# Reading a nanobody interface on a LytR/AlgR regulator

The target is a LytR/AlgR family response regulator, a transcription factor from Alteromonadales, and its sequence here may cover just one domain.

Target sequence: MREVELKTITLKGDNKNDEINAAPHHILFIKSSDNYCEITIQEGASTSRKLLRVSLSGLLKQLPEKTIILRCHRSYAVNLQNIQHYSGNAGGLQLSLHTIDIKIPVSRSYVKVIKDALSLIPKSC

The binder is a nanobody of 121 residues.

Starting sequence: QVQLVESGGGLVQAGGSLRLSCAASGFIDDAYYLWWYRQAPGKEREWVAAIDLILGRTWYADSVKGRFTISRDNAKNTVYLQMNSLKPEDTAVYYCNVFEFTRSLKIEQYWGQGTQVTVSA

Backbone model:
Amino acid sequence: MREVELKTITLKGDNKNDEINAAPHHILFIKSSDNYCEITIQEGASTSRKLLRVSLSGLLKQLPEKTIILRCHRSYAVNLQNIQHYSGNAGGLQLSLHTIDIKIPVSRSYVKVIKDALSLIPKSC
Amino acid sequence: QVQLVESGGGLVQAGGSLRLSCAASGFIDDAYYLWWYRQAPGKEREWVAAIDLILGRTWYADSVKGRFTISRDNAKNTVYLQMNSLKPEDTAVYYCNVFEFTRSLKIEQYWGQGTQVTVSA
């Protein structure tokens, strides 16, 4: 399969020069803490973590309206294509990622929409 | 709004080939996946093939692997399903479906009206 050239977007923090550029498909997940979002990005064989001073809601509004990066917790958003499998129940899930050994929580109010979305992602075997 | 129209169905003898088209009106470059489904009379709709519209990766149901190929012509906003070595059990109405995820946590789906494929013994 030929590699597709991916479109990048600019994500901005609250300060004038606080910005990063990334292709949305390379964003693995976003974690918010206090006044910052930590954006974990796939860069070839490795990952990087970028910080922006912005709320999770404020950051997500900068994504295209149509996106595979969905909020799954008050403090997390996840790239649906990066999810390997999940465990849990209607009260909450833990998501496992393909490329990094970390668990992403899905809080109760997001369980249905995340499970519905994952059912529409084609399986990798 | 995206509208999808399937075409290319018809009557073919077993062992023959058909190429289905799913033509999209409107903007689908931001859609993430296009699926081909089929539904035979008296059966549940089943998944056949899928393509990632951004990354280009493809998937196939076991029943069609090696016989069907999904592809996209970006210039024509059209996705194809090449169906080779057709069998009577491939007889069905074939549908294309596009879905999008939104940052407001909604899943939007668009379906075509379907195209009939009939494979005679």

Numbering runs sequentially along each chain and follows no antibody scheme. The target's site includes a loop from L63 to I68, the strand residue L70, helical L80 and Q81, a helix face from Y110 to L120, and the tail from I121 to C125.

Every structure and outcome below is computed, and none is measured. Each design adds mutations to the parent, the best binder so far. Mutated residues always belong to the binder, and the residues they contact to the target.

## The rim of the site

Design 1 combines Y32M, R57K and R103S. Binder Y32 lies against H25 and K66 to I68, R57 hydrogen-bonds to S124, and R103 meets K61 and bonds to the backbone of L63 and E65. For this trio, predicted binding is far lower. The model cannot place the variant reliably, perhaps because several hydrogen-bonding side chains change at once.

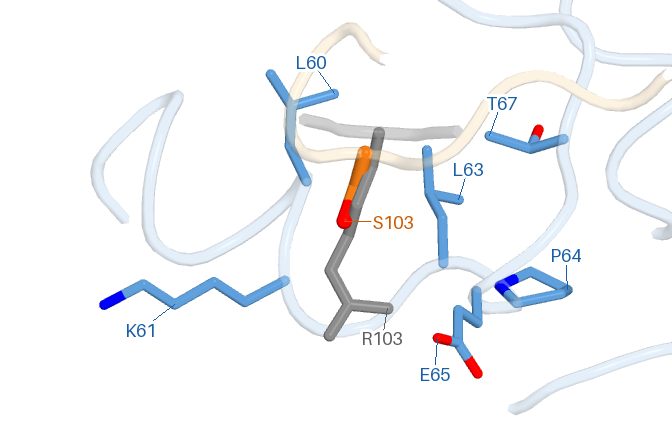
R103S near target K61, L63 and E65, with the old side chain gray, the new one orange and target residues blue. The close-ups each come from a single predicted structure, whose polar contacts are dashed; some don't hold up in repeat predictions, and the text doesn't count them.

Design 2 makes A31M and L55R. Binder A31 has no stable partner, while L55 touches L6. Once these mutations are made, the modelled interaction is strengthened, and this design becomes the parent. M31 also lacks a partner, and R55 only grazes M1, H25 and Q81. Elsewhere, binder W35 gains I121 and Q109 gains L120, while D52 loses its bond to Q81 and I107 leaves L120. The benefit may therefore be indirect.

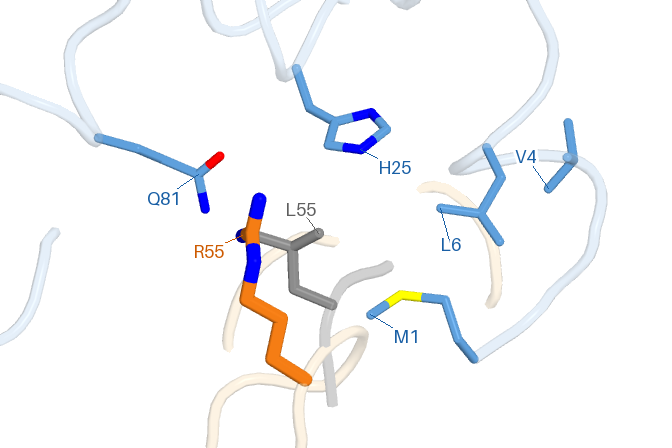
L55R beside target M1, L6, H25 and Q81.

## CDR3 along the target helix

Design 3 pairs R55K with I107Y, changing that lightly engaged arginine and an isoleucine resting on D116 and A117. The pair yields a binder predicted to grip far less firmly than the parent. K55 remains peripheral, Y107 keeps only D116, and binder F101 loses L70. A tyrosine ring may be too bulky to sit close to the helix.

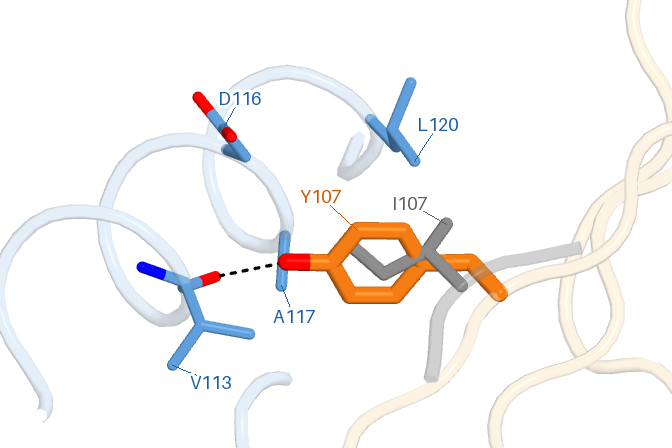
I107Y against target V113, D116, A117 and L120.

Design 4 introduces F99Q and I107S, where F99 covers L120 and I107 meets D116 and A117. For these mutations, computed binding is much lower. Q99 merely brushes L120, S107 has no lasting contact, and binder W35 loses its hold on L120, including a hydrogen bond to the backbone. Smaller polar groups probably cover this hydrophobic surface poorly.

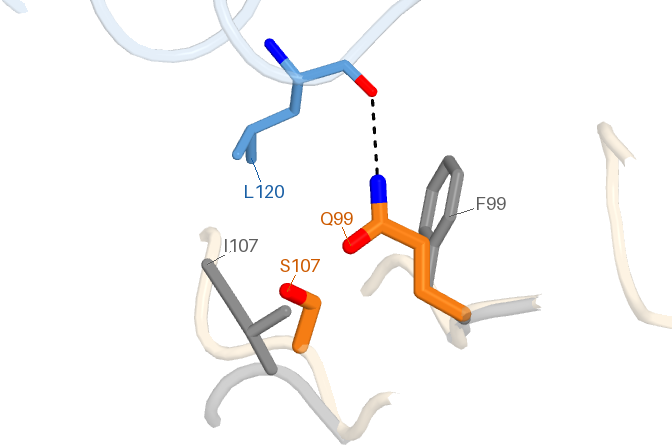
I107S and F99Q with target L120, the old binder laid onto the new pose.

## The binder's aromatic side chains

Design 5 carries Y32E and I107M. In the parent, Y32 touches I68 and Q81, and I107 touches D116 and A117. With both in place, the predicted interaction is severely undermined. No dependable arrangement emerges, though a charge beside I68 and a more flexible chain against the helix could each be costly.

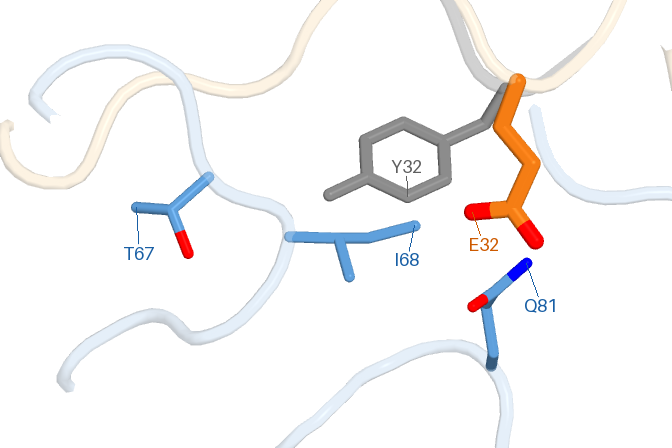
Y32E near target T67, I68 and Q81, the variant laid onto the parent's pose.

Design 6 makes Y33Q and F101M. Y33 hydrogen-bonds to Q81 and lies against I121 and P122. F101 pairs backbones with T67 and sits among I68, L70, L80, A117 and L120. The result is a binder expected to hold far less firmly. Its placement is uncertain, plausibly because two well-engaged rings give way to flexible chains.

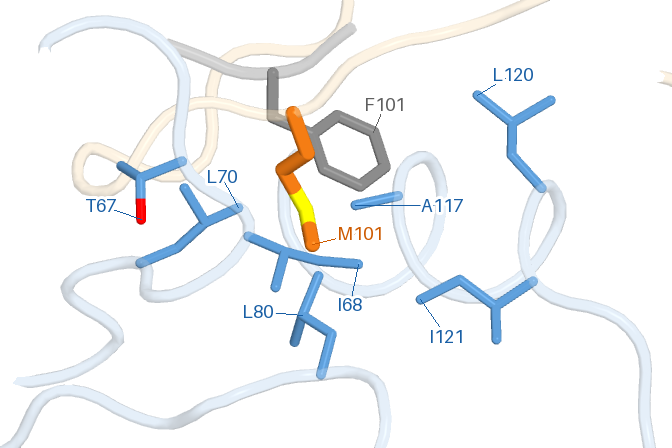
F101M among target I68, L70, L80 and A117, the variant laid onto the parent's pose.

Design 7 brings D29W and W59I. D29 forms a salt bridge with R2, while W59 rests on P122 and bonds to the K123 backbone. Here predicted binding is far lower. W29 finds no regular partner, I59 touches P122 and S124 without the hydrogen bond, and binder F101 loses L120. The missing polar interactions are a likely cost.

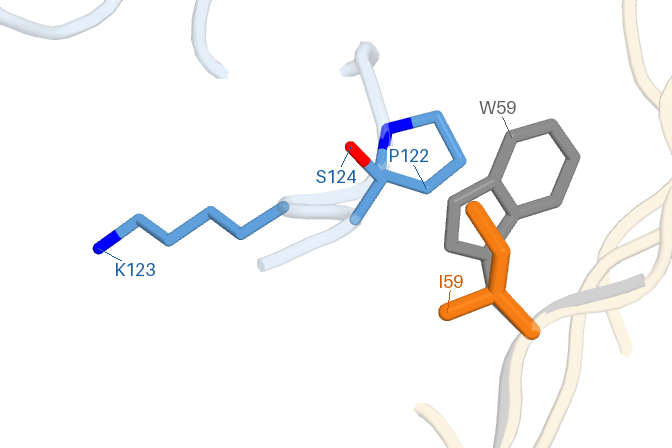
W59I beside target P122, K123 and S124, the old binder laid onto the new pose.

Design 8 combines Y32H, I54Q and F101L. Y32 contacts I68 and Q81, I54 contacts E5, and F101 occupies the hydrophobic patch around L70. Once all are made, the computed interaction is strengthened, giving a new parent. H32 meets T67 and I68, and Q54 makes no steady contact. L101 keeps the T67 backbone bond along with I68, L70 and A117, while binder D30 gains K66 and I107 gains V113. A smaller residue at 101 may let the loops settle better, but its effect is not isolated.

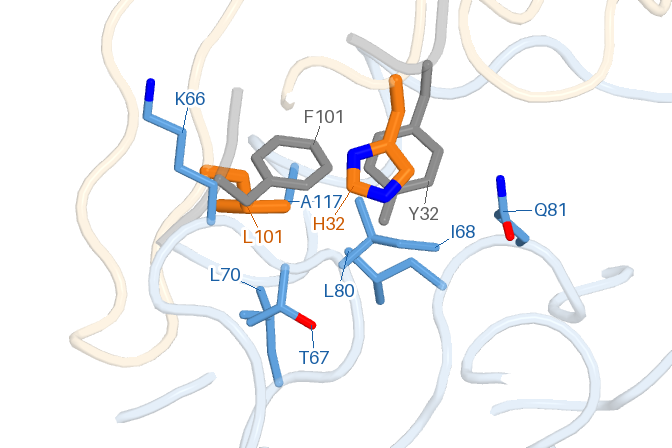
F101L and Y32H with target T67, I68, L70, Q81 and A117.

Design 9 introduces Y33F, W59A and T102L. Y33 bonds to Q81, W59 covers P122, and T102 skims E65 to T67 and L70. These yield a binder modelled to grip much less firmly. The nanobody shifts: F33 loses the Q81 bond and reaches S124 and C125, A59 grazes C125, and L102 meets E65 and K66. Binder W35 also lets go of L120. The tyrosine hydroxyl and tryptophan ring may help keep the target's tail in register.

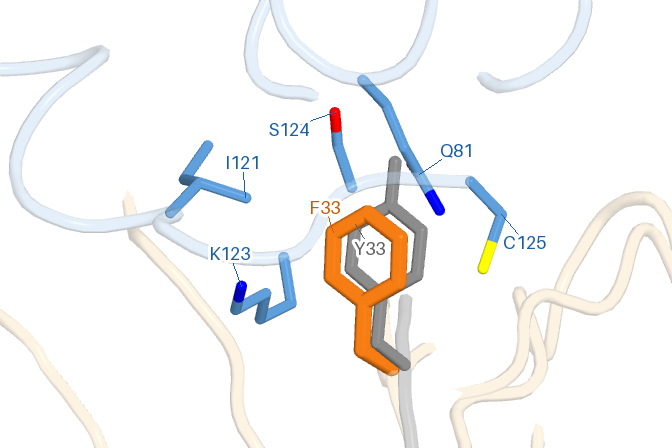
Y33F near target Q81, I121, S124 and C125, the old binder laid onto the new pose.

## The target's K66 loop and its surroundings

Design 10 pairs D30G with I107H. D30 leans on K66, and I107 spans V113, D116 and A117. For this pair, expected binding is far lower. There is no trustworthy pose to inspect, but glycine may loosen CDR1, and histidine may be too polar for the helix face.

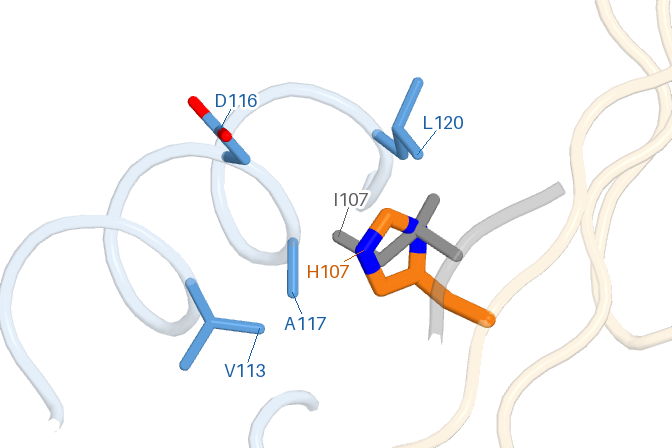
I107H against target V113, D116, A117 and L120, the variant laid onto the parent's pose.

Design 11 makes L101F and R103K. L101 touches I68, L70 and A117, while R103 lies along K61, bonds to the loop backbone and forms a salt bridge with E65. After these changes, the predicted interaction is greatly undermined. F101 additionally reaches L80, L120 and I121, and K103 bonds to the backbone but lacks the salt bridge. That loss may matter, or the ring may displace its neighbours, since binder I107 leaves V113. A wider footprint need not mean a better fit.

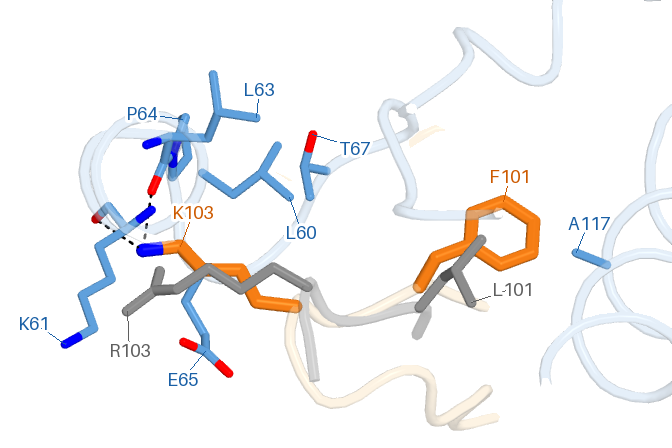
L101F and R103K with target K61, L63, E65, T67 and A117.

Design 12 carries D30N, H32P and S104G. D30 touches K66, H32 touches T67 and I68, and S104 brushes E65. The resulting binder is predicted to hold far less firmly. N30 and G104 disengage, P32 retains only I68, and binder L101 loses A117. Proline and glycine alter backbone preferences, so the loop shapes may suffer.

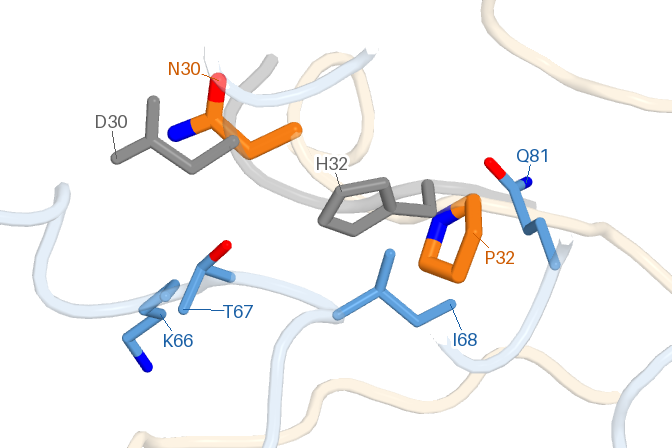
H32P and D30N beside target K66, T67, I68 and Q81.

Design 13 combines H32Y and L101I. H32 sits against T67 and I68, and L101 against I68, L70 and A117. For these mutations, predicted binding is higher, and both carry forward in the new parent. Y32 keeps the same partners, while I101 retains L70, A117 and the T67 backbone bond but gives up I68. The contacts do not explain the gain, although a β-branched isoleucine might steady the backbone pairing.

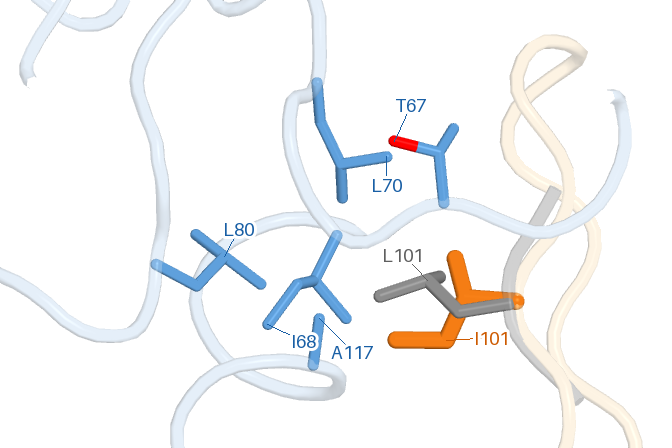
L101I among target T67, I68, L70, L80 and A117.

Design 14 brings Y32V, R55E and W59K. Y32 contacts T67 and I68, R55 now rests on H25, and W59 covers P122. Once these are made, the modelled interaction is weakened. V32 keeps only I68, E55 hydrogen-bonds to H25 and H26, and K59 just reaches C125. The nanobody shifts, with its Y33 leaving P122 and its W35 leaving L120. New bonds at the rim apparently cannot repay those losses.

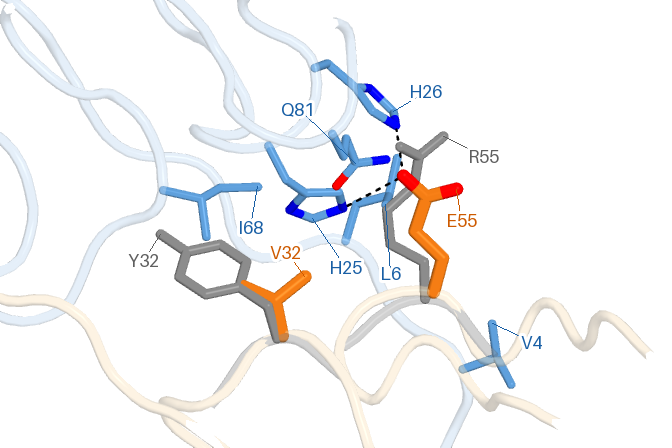
R55E and Y32V with target L6, H25, H26 and I68, the old binder laid onto the new pose.

## The target's hydrophobic face

Design 15 makes Y33M and I107L. Y33 links Q81 with I121 and P122, and I107 lies across V113, D116 and A117. The pair yields a binder computed to grip far less firmly, with no reliable placement. Methionine cannot replace the hydroxyl's hydrogen bond, and leucine branches differently from isoleucine, so either could be responsible.

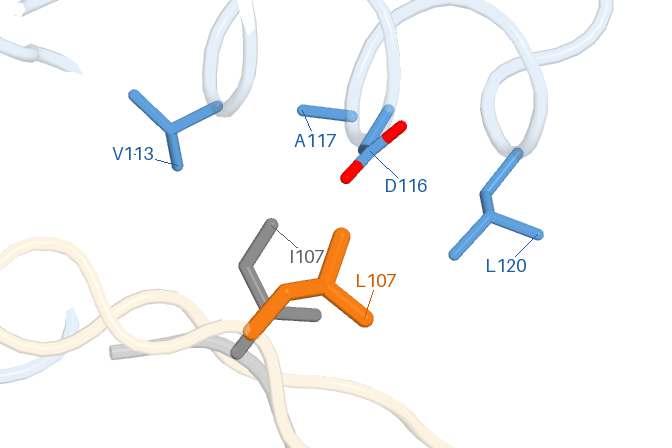
I107L beside target V113, D116, A117 and L120.

Design 16 combines R103A, L105I and I107S. R103 holds K61, L63 and E65, L105 touches L70, Y110 and V113, and I107 follows the helix. For this set, predicted binding is much lower. The model settles on no clear pose, probably because CDR3 sheds both a charged anchor and hydrophobic surface.

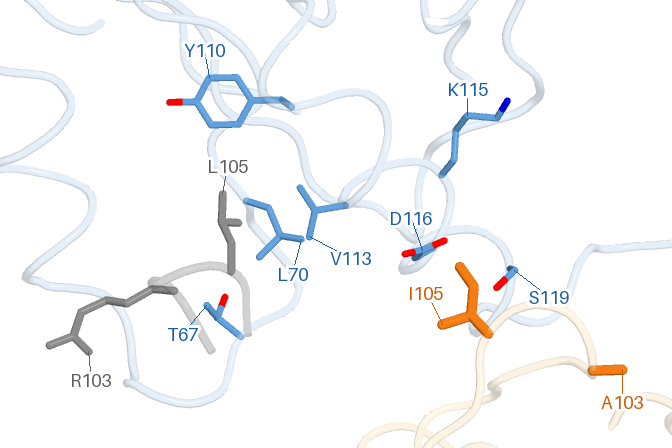
R103A and L105I with target T67, L70, Y110 and V113, the variant laid onto the parent's pose.

Design 17 pairs F99L with I101T. F99 covers L120, and I101 meets L70 and A117 while bonding to T67. With both made, the expected interaction is sharply undermined, and the bound geometry is uncertain. Threonine keeps the β-branch but would put a hydroxyl in a hydrophobic patch, and leucine may cover L120 less well.

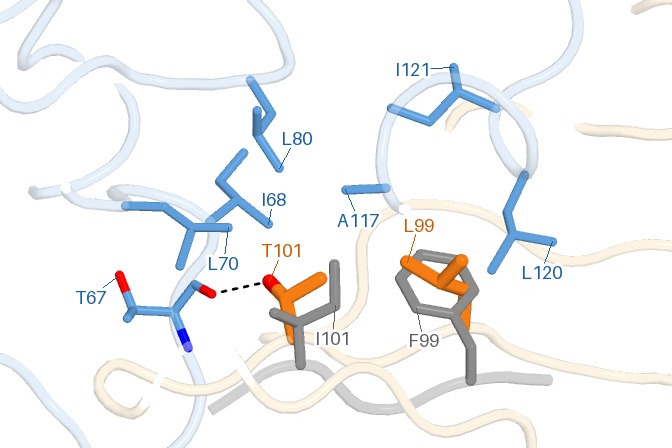
I101T and F99L with target T67, L70, A117 and L120.

## The interface as a whole

Design 13 is the best overall, with predicted binding far better than the start. It carries A31M, I54Q, L55R and F101I, with tyrosine restored at position 32.

Final sequence: QVQLVESGGGLVQAGGSLRLSCAASGFIDDMYYLWWYRQAPGKEREWVAAIDLQRGRTWYADSVKGRFTISRDNAKNTVYLQMNSLKPEDTAVYYCNVFEITRSLKIEQYWGQGTQVTVSA

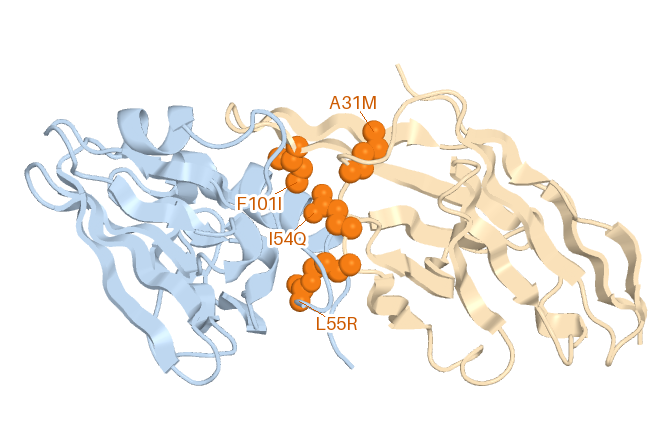
The final complex, with the target pale blue, the binder pale orange and side chains that differ from the start as orange spheres.

This interface is predicted with confidence, but mutations always come in groups, so preferences at single positions remain inferences. The predictions favor a hydrophobic CDR3 over the target's strand and helix. Binder position 101 suits isoleucine or leucine, with its backbone paired to target T67. Around it, F99 covers L120, L105 meets L70, Y110 and V113, and I107 spans V113, D116 and A117. Charged binder residues complement the adjacent loop, E100 pairing with K66 and R103 with E65.

They also favor aromatic residues along the target's tail: binder Y33, W35 and W59 surround P122, with Y33 bonded to Q81 and W35 to the L120 backbone. Tyrosine or histidine at binder position 32 suits target T67 and I68. The changes to avoid, by these predictions, are replacing I107 or R103, putting polar residues at 99 or 101, and giving up Y33 or W59, even when new contacts appear at the rim.